User: My problem is a site that is greasy in the middle and charged around the edge, so a binder has to bury oily surface without leaving charges unpaired. The target is a Cro/Cl family transcriptional regulator from Gammaproteobacteria.
Target sequence: MNTKQLKRAIFLAGGQTNLAKQVGLSQPYIWNWLNRDRCVPAEFVIPVCKATDWEVTPNQLRPDIYPNQSDGIPTKKSGKAA
Starting antibody Fv, heavy chain (HC) then light chain (LC): VH: QVQLVQSGAEVKKPGSSVKVSCKASGGSVVNLPISWVRQAPGQGLEWMGWILSILDSENYAQKFQGRVIITADESSNTAYMELNSLKSEDTAVYYCAKATNFNDDNLLVHFDFALDIWGQGTMVTVSS VL: DIVLTQTPLSLPVSLGDQASISCRSSQSLLSSNGNDRLHWYLQKPGQSPKLLIYKVSNRFSGVPDRFSGSGSGTDFTLKISRVEAEDLGVYFCSQVGKPFRTTFGAGTKLELK

Modelled complex:
């Protein structure tokens, strides 16, 4: 479940290397999140969501930290994404 | 090698809907990022949206938001584009096309979303 | 809203001429991804568009080396070193933003004088 949303985030960011660059890491960290840890660390949830232009939400990546659908999403930017 | 074959031409009245099909061969449609692009007679290309069904991902151009529904059906290996509340300015050829570079495991490659394989197009004419 | 402006809209040529087509973007296409996702398509009369150049300068499989693409940021160019009859048609530039939202230029018709 969380892995599908992480895969979706990787796809939307343009691949593992592209996502890593956008969050200030190297590609092996993304590979480990996907294949070893099977989750995104708490401090990288918001940066990953930003990299997808909020198409992937904090609730979708870490519902244990962001239990509500709108948690962590900037309200002033959501109306301009289209 | 992937091929995309679209449904035949349609004539529609204003206010109705059209659903154009795009059957894939040489690959599974749910694993293909499929875009829909239209071209009014004598005009340029206009992007409508895309779907990547295996990741439950889709996006629509703002102009079509609320009027267009893009889906994919694994059992028939077919993508669909449905355009509702048709107007005469919706008269166009509708294309489906697949994006390059998705087939890699673990998403290691860059996804530039260039459209490398196109269907033959489906003419939709909206007239009273 | 990224707008792509192609010039010229019509380009009359003789066979063997060099041709040059411009695509200007209303905003820089340099993103945090580090990629200029600018692509070129050719639509021959009566056919679907075909991918010609991807990511500014990369020729798609089967595209002759007389086609070249260049540019960065806001200014992009497609060049044909020696126009052949099979090169006639309408050329479109395209950009892909986030999340893969696409716009096209209006097209440049390459046609015989």
């Amino acid at each position: 479940m969380n892995t599908k949303q992480l895969k979706r985030a990787i796809f939307l960011a343009g691949g593992q290397t592209n996502l890593a660059k956008q969050v200030g890491l190297s590609q092996p960290y993304i590979w480990n999140w996907l294949n070893r840890d099977r989750c995104v660390p708490a401090e990288f949830v918001i940066p990953v969501c930003k990299a997808t232009d909020w198409e992937v939400t904090p609730n979708q990546l870490r519902p244990d930290i962001y239990p509500n659908q709108s948690d962590g999403i900037p309200t002033k930017k959501s109306g301009k994404a289209a | 090698q992937v091929q995309l074959v679209q449904s035949g031409a349609e004539v529609k009245k204003p206010g109705s809907s059209v659903k154009v099909s795009c059957k894939a061969s040489g690959g599974s449609v749910v694993n293909l990022p499929i875009s829909w692009v239209r071209q009014a007679p004598g005009q340029g290309l206009e992007w409508m949206g895309w779907i990547l069904s295996i990741l439950d991902s889709e996006n629509y151009a703002q102009k079509f938001q609320g009027r267009v529904i893009i889906t994919a059906d694994e059992s028939s290996n077919t993508a669909y584009m449905e355009l509702n509340s048709l107007k005469s300015e919706d008269t166009a050829v509708y294309y489906c096309a697949k994006a390059t570079n998705f087939n890699d495991d673990n998403l290691l490659v860059h996804f530039d979303f260039a459209l490398d394989i196109w269907g033959q197009g489906t003419m939709v004419t909206v007239s009273s | 809203d990224i707008v792509l402006t192609q010039t010229p809209l019509s380009l009359p040529v003789s066979l063997g001429d060099q041709a040059s087509i411009s695509c200007r973007s209303s905003q820089s296409l340099l993103s945090s991804n580090g990629n200029d996702r600018l692509h070129w398509y050719l639509q021959k009369p009566g056919q679907s568009p075909k991918l010609l150049i991807y990511k500014v300068s990369n020729r798609f499989s089967g595209v002759p080396d007389r086609f070249s693409g260049s540019g960065s940021g806001t200014d992009f160019t497609l060049k044909i070193s020696r126009v052949e009859a099979e090169d006639l048609g309408v050329y479109f530039c395209s950009q892909v933003g986030k999340p893969f939202r696409t716009t096209f230029g209006a097209g440049t018709k390459l046609e015989l004088k």
Numbering runs sequentially along each chain. What does the parent do at this site?

Model: The target's Phe11 and Leu12 form the greasy centre. Lys4, Lys7 and Arg8 put positive charge on one side, Asp53 and Glu55 put negative charge on another, and Gly14, Gln16 and Asn18 offer polar groups and backbone.

On HC, Trp50, Leu52 and Leu55 of CDR-H2 pack on Phe11, while Asp56 forms a salt bridge with Lys4 and Ser57 hydrogen-bonds to Arg8. In CDR-H3, Phe102, Leu107, Phe111 and Phe113 also reach Phe11. On LC, Phe100 covers Phe11 and Leu12, and Pro99 sits on Glu55. The structures are modelled, and every binding effect here is a prediction scored from those models, not a measurement.

User: Start with HC F102Y, in CDR-H3. Is predicted binding to the target preserved in that variant?

Model: Preserved and improved, by prediction. Phe102 packs on the target's Phe11; Tyr102 makes only faint contact with Lys7 and Phe11. Around it, HC Asp104 gains a salt bridge with Lys7, HC Pro33 packs on Phe11 and LC Asn33 packs on Asn18, while HC Asn106 loses its backbone hydrogen bond to Gln16. The gain may come from the new pairing of opposite charges more than from the tyrosine's own contact. Tyr102 joins the parent.

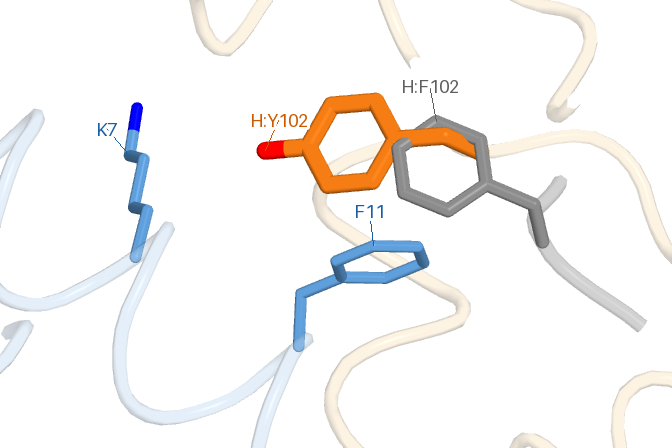
HC F102Y beside the target's Lys7 and Phe11, with the old side chain in gray, the new one in orange and the target in blue. Each close-up shows one of several predicted models, with close polar atoms joined by dashes; the text goes by what most predictions agree on, which may be fewer bonds.

User: On that parent, would ordering LC P99L, in CDR-L3, give me a better predicted binder than I have now?

Model: Yes, a better binder is predicted. Pro99 touches only the target's Glu55. Leu99 keeps that contact and adds Leu12 and Thr52. Some contacts go: HC Pro33 leaves Phe11, LC Asn33 leaves Asn18, and LC Lys98 loses a hydrogen bond to Gln22. A likely reason for the net gain is that leucine's larger greasy side chain covers more of the target, Leu12 included. Leu99 is carried forward with Tyr102.

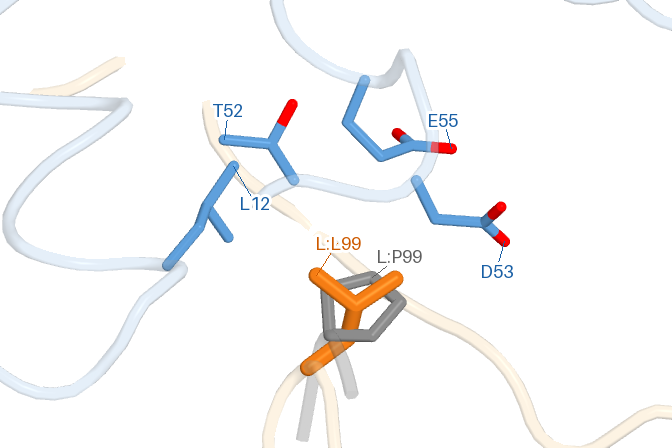
LC P99L beside the target's Leu12, Thr52, Asp53 and Glu55.

User: HC Pro33, in CDR-H1, now has no steady contact with the target. True or false: P33L would cost the binder some of its predicted binding.

Model: True, some binding is predicted to be lost. That is surprising from the contacts alone, because Leu33 does pack on the target's Phe11, where Pro33 has nothing steady. Nothing in the interface explains the drop. The lesson is that one more greasy contact with Phe11 isn't automatically worth having. Pro33 stays.

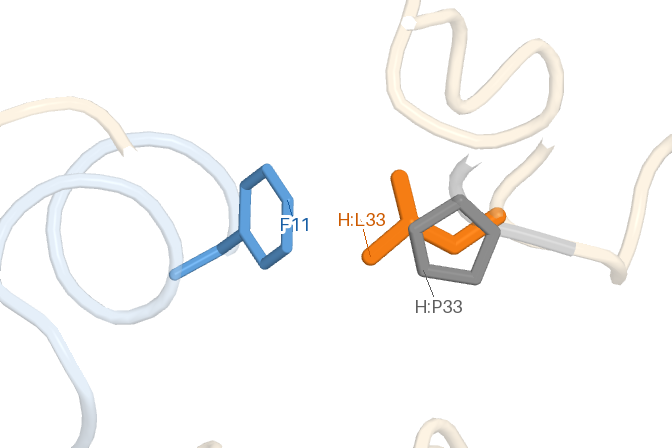
HC P33L beside the target's Phe11.

User: Now two changes in CDR-H3 together, HC D105E and HC L108K. Is predicted binding preserved?

Model: Yes, essentially preserved in the prediction. Residue 105 has no steady target contact as either Asp or Glu, and its negative charge is kept. At 108, Leu packs on the target's Gln16, whereas Lys packs on Trp31. Lysine's long carbon chain can rest against an aromatic ring, so one contact probably stands in for the other. With no gain predicted, the parent is unchanged.

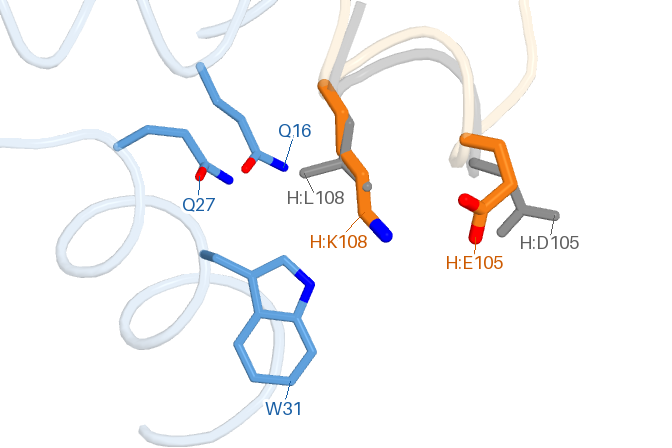
HC D105E and L108K beside the target's Gln16, Gln27 and Trp31.

User: LC Phe100, in CDR-L3, packs on the target's Phe11 and Gly14 in the current parent. Would ordering F100L give me a better predicted binder?

Model: No, a worse binder is predicted. Leu100 still packs on Phe11 but loses Gly14. HC Leu107 shifts as well: it gives up its packing on Lys7 and Ile10, and its backbone-to-backbone hydrogen bond with Gln16 becomes a different backbone hydrogen bond to the same residue. It gains packing on Trp31, and HC Pro33 returns to Phe11. Leucine is smaller than phenylalanine and has no ring, so it probably fills this spot less well. Phe100 stays.

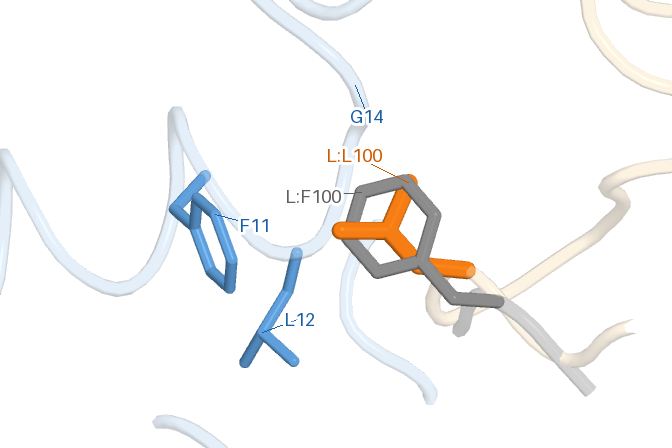
LC F100L beside the target's Phe11, Leu12 and Gly14.

User: True or false: HC L55N, in CDR-H2, would cost the binder some of its predicted binding.

Model: True, a loss is predicted. Leu55 packs on the target's Lys7 and Phe11. Asn55 leaves both and packs on Arg8, and HC Leu108 also loses its contact with Gln16. The likely cause is that a short polar side chain is a poor replacement for a greasy one next to Phe11. The parent keeps Leu55.

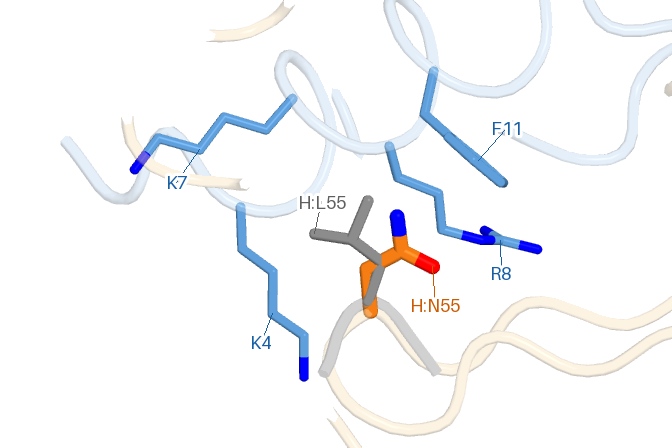
HC L55N beside the target's Lys4, Lys7, Arg8 and Phe11.

User: HC His110, in CDR-H3, hydrogen-bonds to the target's Asn18. Is predicted binding preserved in the H110S variant?

Model: Yes, it is predicted to be essentially unchanged. Ser110 loses the hydrogen bond and only grazes Gly14 and Asn18. That suggests the histidine's bond contributes little overall, perhaps because a polar contact like this one replaces bonds to water. An equivalent variant doesn't displace the parent, so His110 remains for now.

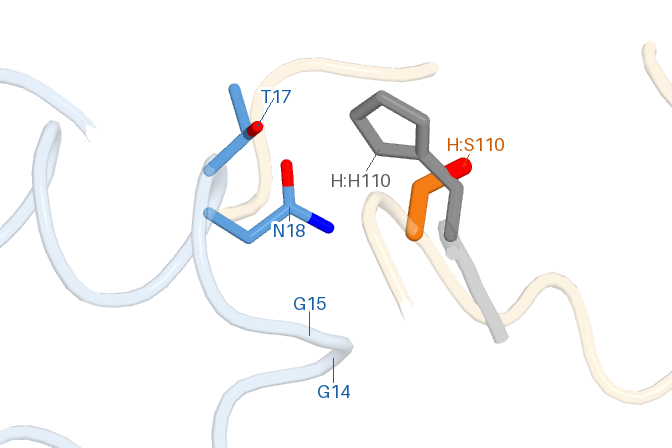
HC H110S beside the target's Gly14, Gly15, Thr17 and Asn18.

User: Back to LC 100. Would ordering F100P give me a better predicted binder than I have now?

Model: No, a much worse one is predicted. Phe100 packs on the target's Phe11 and Gly14, while Pro100 has only a faint contact with Leu12. Proline is small and has no aromatic ring, so the probable cause is lost coverage of Phe11. The predicted loss is larger than with leucine, which at least keeps its packing there. Phe100 stays.

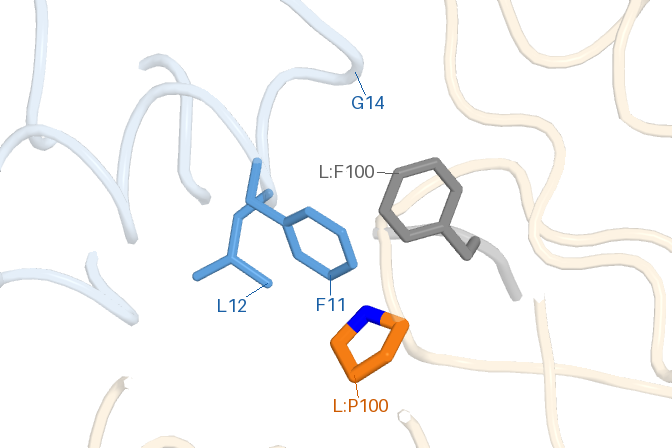
LC F100P beside the target's Phe11, Leu12 and Gly14.

User: Glutamine is longer than asparagine. True or false: HC L55Q would cost the binder some of its predicted binding.

Model: True, binding is again predicted to fall. Gln55 does reach the target's Phe11, which Asn55 doesn't, but it loses the packing on Lys7. Elsewhere, the LC Lys98 side chain gains a hydrogen bond to the backbone of Lys50, with no net benefit predicted. The extra length restores a contact but not the greasy character, which is probably what counts here. Leu55 stays.

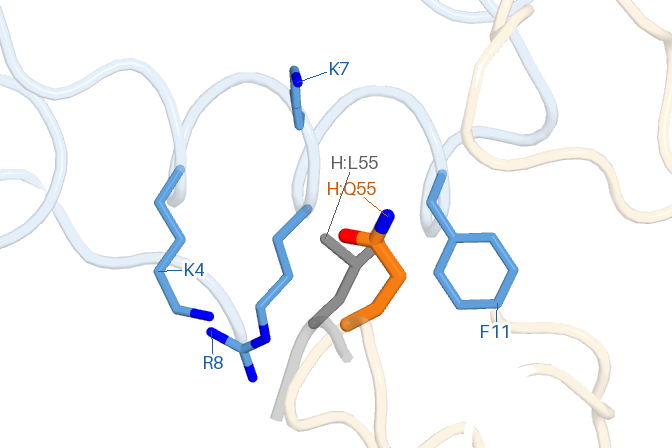
HC L55Q beside the target's Lys4, Lys7, Arg8 and Phe11.

User: Take HC H110S again, this time together with its neighbour, HC F111I. Is predicted binding preserved?

Model: Preserved and improved, by prediction. Ser110 now hydrogen-bonds to the target's Asn18, as His110 does. Ile111 keeps Phe111's packing on Phe11 and Gly14 and its backbone-to-backbone hydrogen bond with Gly14, giving up only Gly15. H110S alone is predicted to be neutral, so the gain seems to need F111I, either by itself or in combination with the serine. Isoleucine may simply be a more compact greasy fit. Ser110 and Ile111 both join the parent.

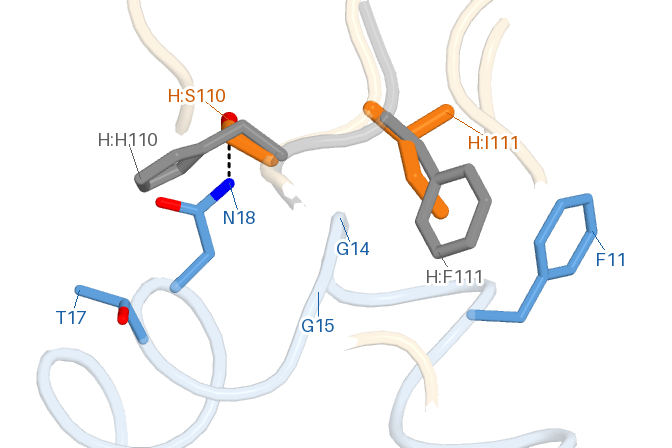
HC H110S and F111I beside the target's Phe11, Gly14, Gly15, Thr17 and Asn18.

User: HC Ser57, in CDR-H2, hydrogen-bonds to the target's Arg8. Would ordering S57W give me a better predicted binder?

Model: No, a far worse binder is predicted. Trp57 packs on Arg8, Phe11 and Leu12, but the whole binder shifts to make room. HC Trp50 loses both Phe11 and Leu12, and HC Leu55 loses Phe11. In return, Leu55 packs on Arg8, and Leu55 and Asp56 each form a backbone hydrogen bond to it. The likely problem is size: the large tryptophan takes over surface that other residues already cover well. Ser57 stays.

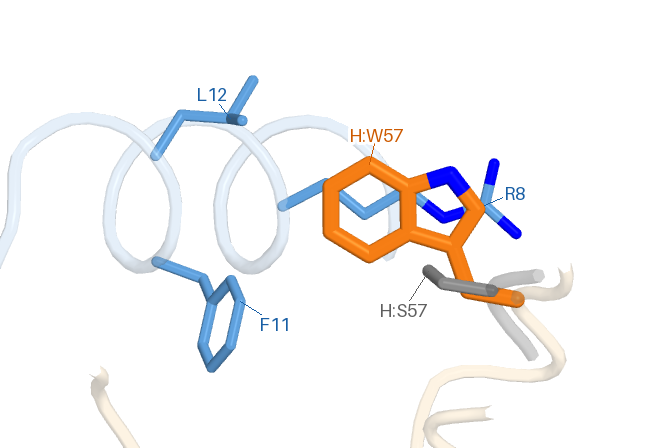
HC S57W beside the target's Arg8, Phe11 and Leu12, with the old binder laid onto the new pose.

User: Two light-chain changes together: LC R37Y in CDR-L1 and LC F100I in CDR-L3. True or false: the pair would cost the binder some of its predicted binding.

Model: True, and the predicted loss is large. Tyr37 does well on its own terms, trading Arg37's faint contacts for a hydrogen bond to the target's Asn18. Ile100, however, only grazes Phe11 and Leu12. HC Leu107 loses its packing on Phe11 and its backbone pairing with Gln16, and HC Leu108 leaves Gln16. New packing by HC Pro33 on Phe11 and HC Ser57 on Arg8 doesn't make up for it. The pair can't assign blame, but the loss of the ring at 100 fits what leucine and proline show there. Neither change is kept.

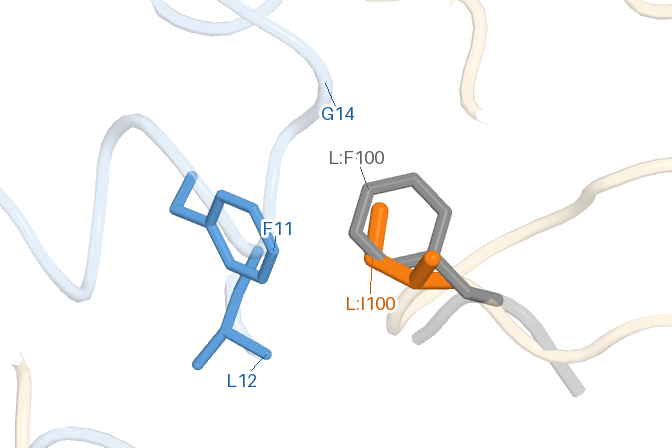
LC F100I, from the pair with R37Y, beside the target's Phe11, Leu12 and Gly14.

User: Polar residues have been tried at HC 55, so what about a large aromatic one? Is predicted binding preserved with HC L55W plus LC K98Q?

Model: No, it's predicted to be reduced. Trp55 keeps the packing on the target's Lys7 and Phe11 and adds a backbone hydrogen bond to Arg8. LC Lys98 packs on Asp53; Gln98 leaves it and uses its side chain to hydrogen-bond to the backbone of Ala51. Losing a positive charge near Asp53 may hurt, but the contacts don't settle which change is responsible. Leu55 and Lys98 both stay.

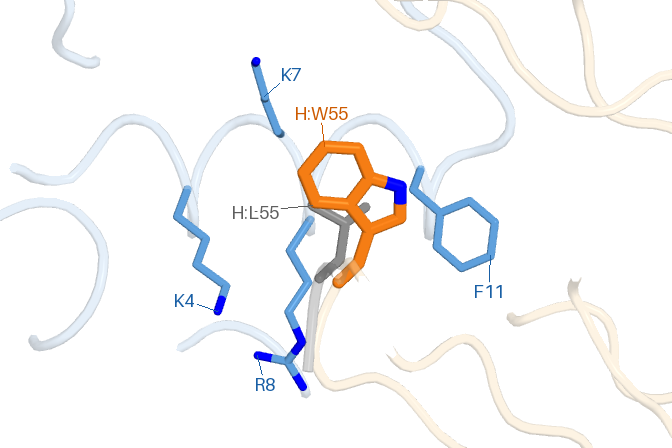
HC L55W, from the pair with LC K98Q, beside the target's Lys4, Lys7, Arg8 and Phe11.

User: Would ordering HC D56Y with HC S57D, which moves the acid along by one position in CDR-H2, give me a better predicted binder?

Model: No, a worse binder is predicted. Asp56 has a salt bridge with the target's Lys4, and Tyr56 only packs on that lysine. Asp57 replaces Ser57's hydrogen bond with a salt bridge to Arg8 and also packs on Arg8 and Leu12. HC Leu55 gains packing on Arg8, while HC Leu108 loses Gln16. One salt bridge replaces another, and leaving Lys4 without its acid may be the costly part, though the pair doesn't separate the two changes. The parent keeps Asp56 and Ser57.

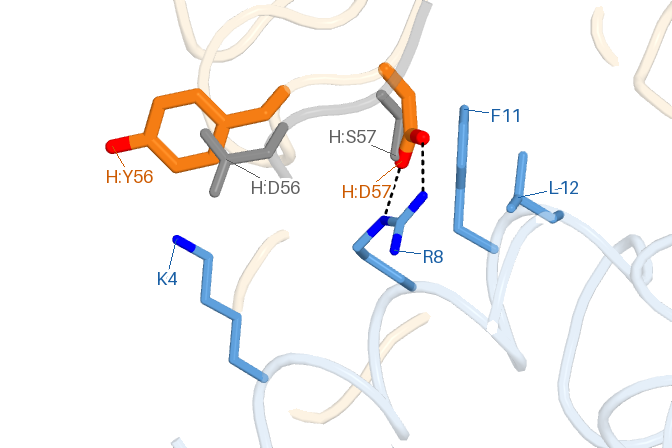
HC D56Y and S57D beside the target's Lys4, Arg8, Phe11 and Leu12.

User: True or false: HC L107M with HC I111D, both in CDR-H3, would cost the binder some of its predicted binding.

Model: True, binding is predicted to drop. Met107 keeps the target's Lys7 and Ile10 and adds Leu34, but it loses Phe11 and the backbone pairing with Gln16. Asp111 keeps Gly14 and hydrogen-bonds to Asn18, yet it loses Phe11 and its backbone bond with Gly14, and HC Ser110 loses its own bond to Asn18. A charged side chain is a poor match for a greasy patch, so Asp111 is a plausible culprit, but the two changes are not separated. Leu107 and Ile111 stay.

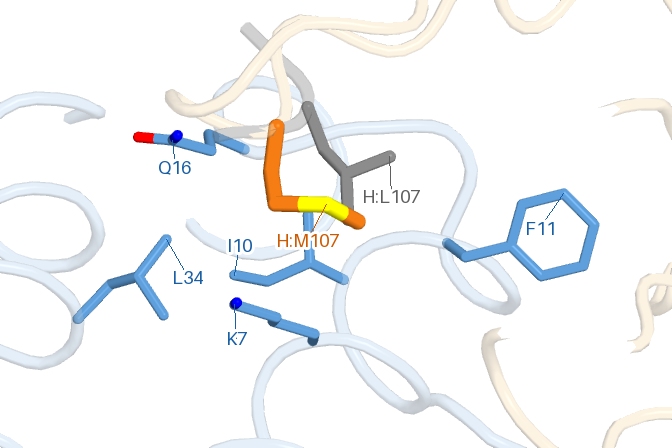
HC L107M, from the pair with I111D, beside the target's Lys7, Ile10, Phe11, Gln16 and Leu34.

User: LC Arg101, in CDR-L3, just grazes the target's Asp53. Is predicted binding preserved in the R101K variant?

Model: Yes, essentially preserved, by prediction. Lys101 has no steady target contact, so even the faint touch on Asp53 goes. The positive charge remains, and there was little contact to lose, which probably explains the flat result. The parent keeps Arg101.

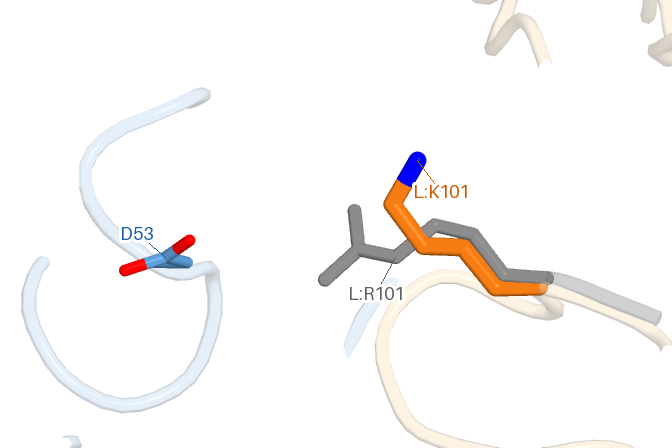
LC R101K beside the target's Asp53.

User: Would ordering HC I111F with LC L99P, which puts back two of the original residues, give me a better predicted binder?

Model: No, a worse binder is predicted. Phe111 matches Ile111's contacts with the target's Phe11 and Gly14, including the backbone pairing. Pro99 keeps only Glu55, losing Leu12, Thr52 and Asp53. HC Ser110 also loses Asn18, HC Phe113 loses Phe11 and LC Phe100 loses Gly14, against one new hydrogen bond from LC Lys98 to Gln22. Proline's smaller greasy surface at 99 probably contributes, but how the loss divides between the two changes is unknown. Ile111 and Leu99 stay.

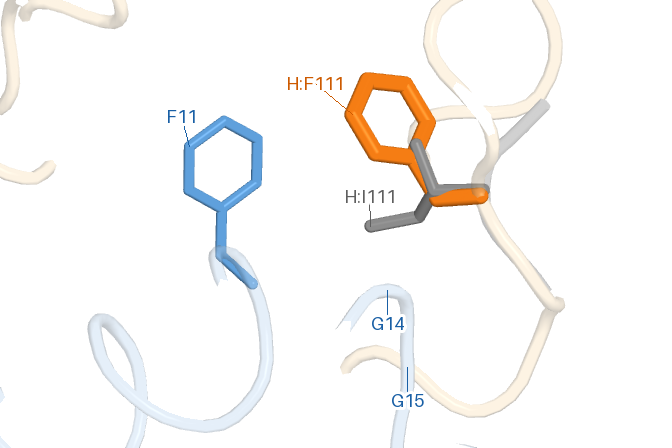
HC I111F, from the pair with LC L99P, beside the target's Phe11, Gly14 and Gly15.

User: So which design comes out on top, and what does this target want from a binder?

Model: The best design carries HC F102Y, H110S and F111I and LC P99L, and it is predicted to bind far better than the starting Fv.
Final design: VH: QVQLVQSGAEVKKPGSSVKVSCKASGGSVVNLPISWVRQAPGQGLEWMGWILSILDSENYAQKFQGRVIITADESSNTAYMELNSLKSEDTAVYYCAKATNYNDDNLLVSIDFALDIWGQGTMVTVSS VL: DIVLTQTPLSLPVSLGDQASISCRSSQSLLSSNGNDRLHWYLQKPGQSPKLLIYKVSNRFSGVPDRFSGSGSGTDFTLKISRVEAEDLGVYFCSQVGKLFRTTFGAGTKLELK

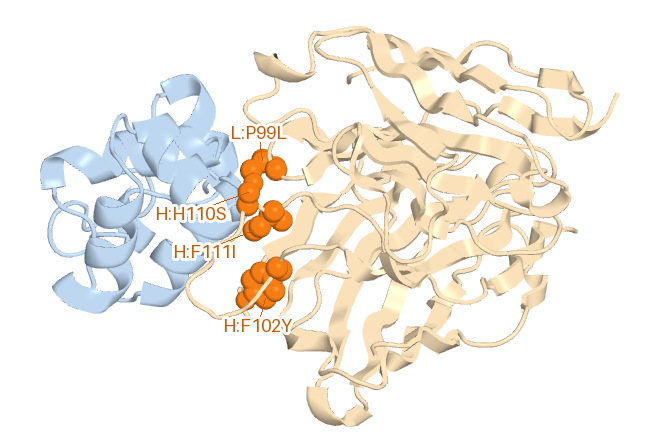
The whole final complex, with the target in pale blue, the binder in pale orange and the side chains that differ from the start as orange spheres.

The predictions favor covering the target's Phe11 with well-fitted greasy residues and pairing the charges around it.

LC 100 is the clearest case: it wants phenylalanine. Leucine and proline each lower predicted binding, and isoleucine does too in a pair. HC 55 wants leucine, since asparagine and glutamine both fall short, and tryptophan offers no gain in its pair. LC 99 favors leucine, which reaches Leu12 and Thr52 as well as Glu55. HC 111 appears to favor isoleucine over phenylalanine or aspartate, though every test there came with a second change. HC 102 favors tyrosine.

Around the rim, keep an acid at HC 56 for Lys4 and a small polar residue at HC 57 beside Arg8. Tryptophan at 57 is strongly disfavored, while the evidence against moving the acid there comes from a pair. HC Leu107 is worth keeping for its packing and its backbone pairing with Gln16, again on paired evidence only. HC Trp50, Leu52 and Phe113 also cover Phe11, but no change tests them.

HC 110 and LC 101 look tolerant: serine for histidine and lysine for arginine are each predicted to be neutral. So is the combined change at HC 105 and 108.

What to avoid is polar or undersized side chains over Phe11, and bulk that pushes good contacts aside. Don't just count contacts, either: leucine at HC 33 adds one to Phe11 and is still predicted to bind worse.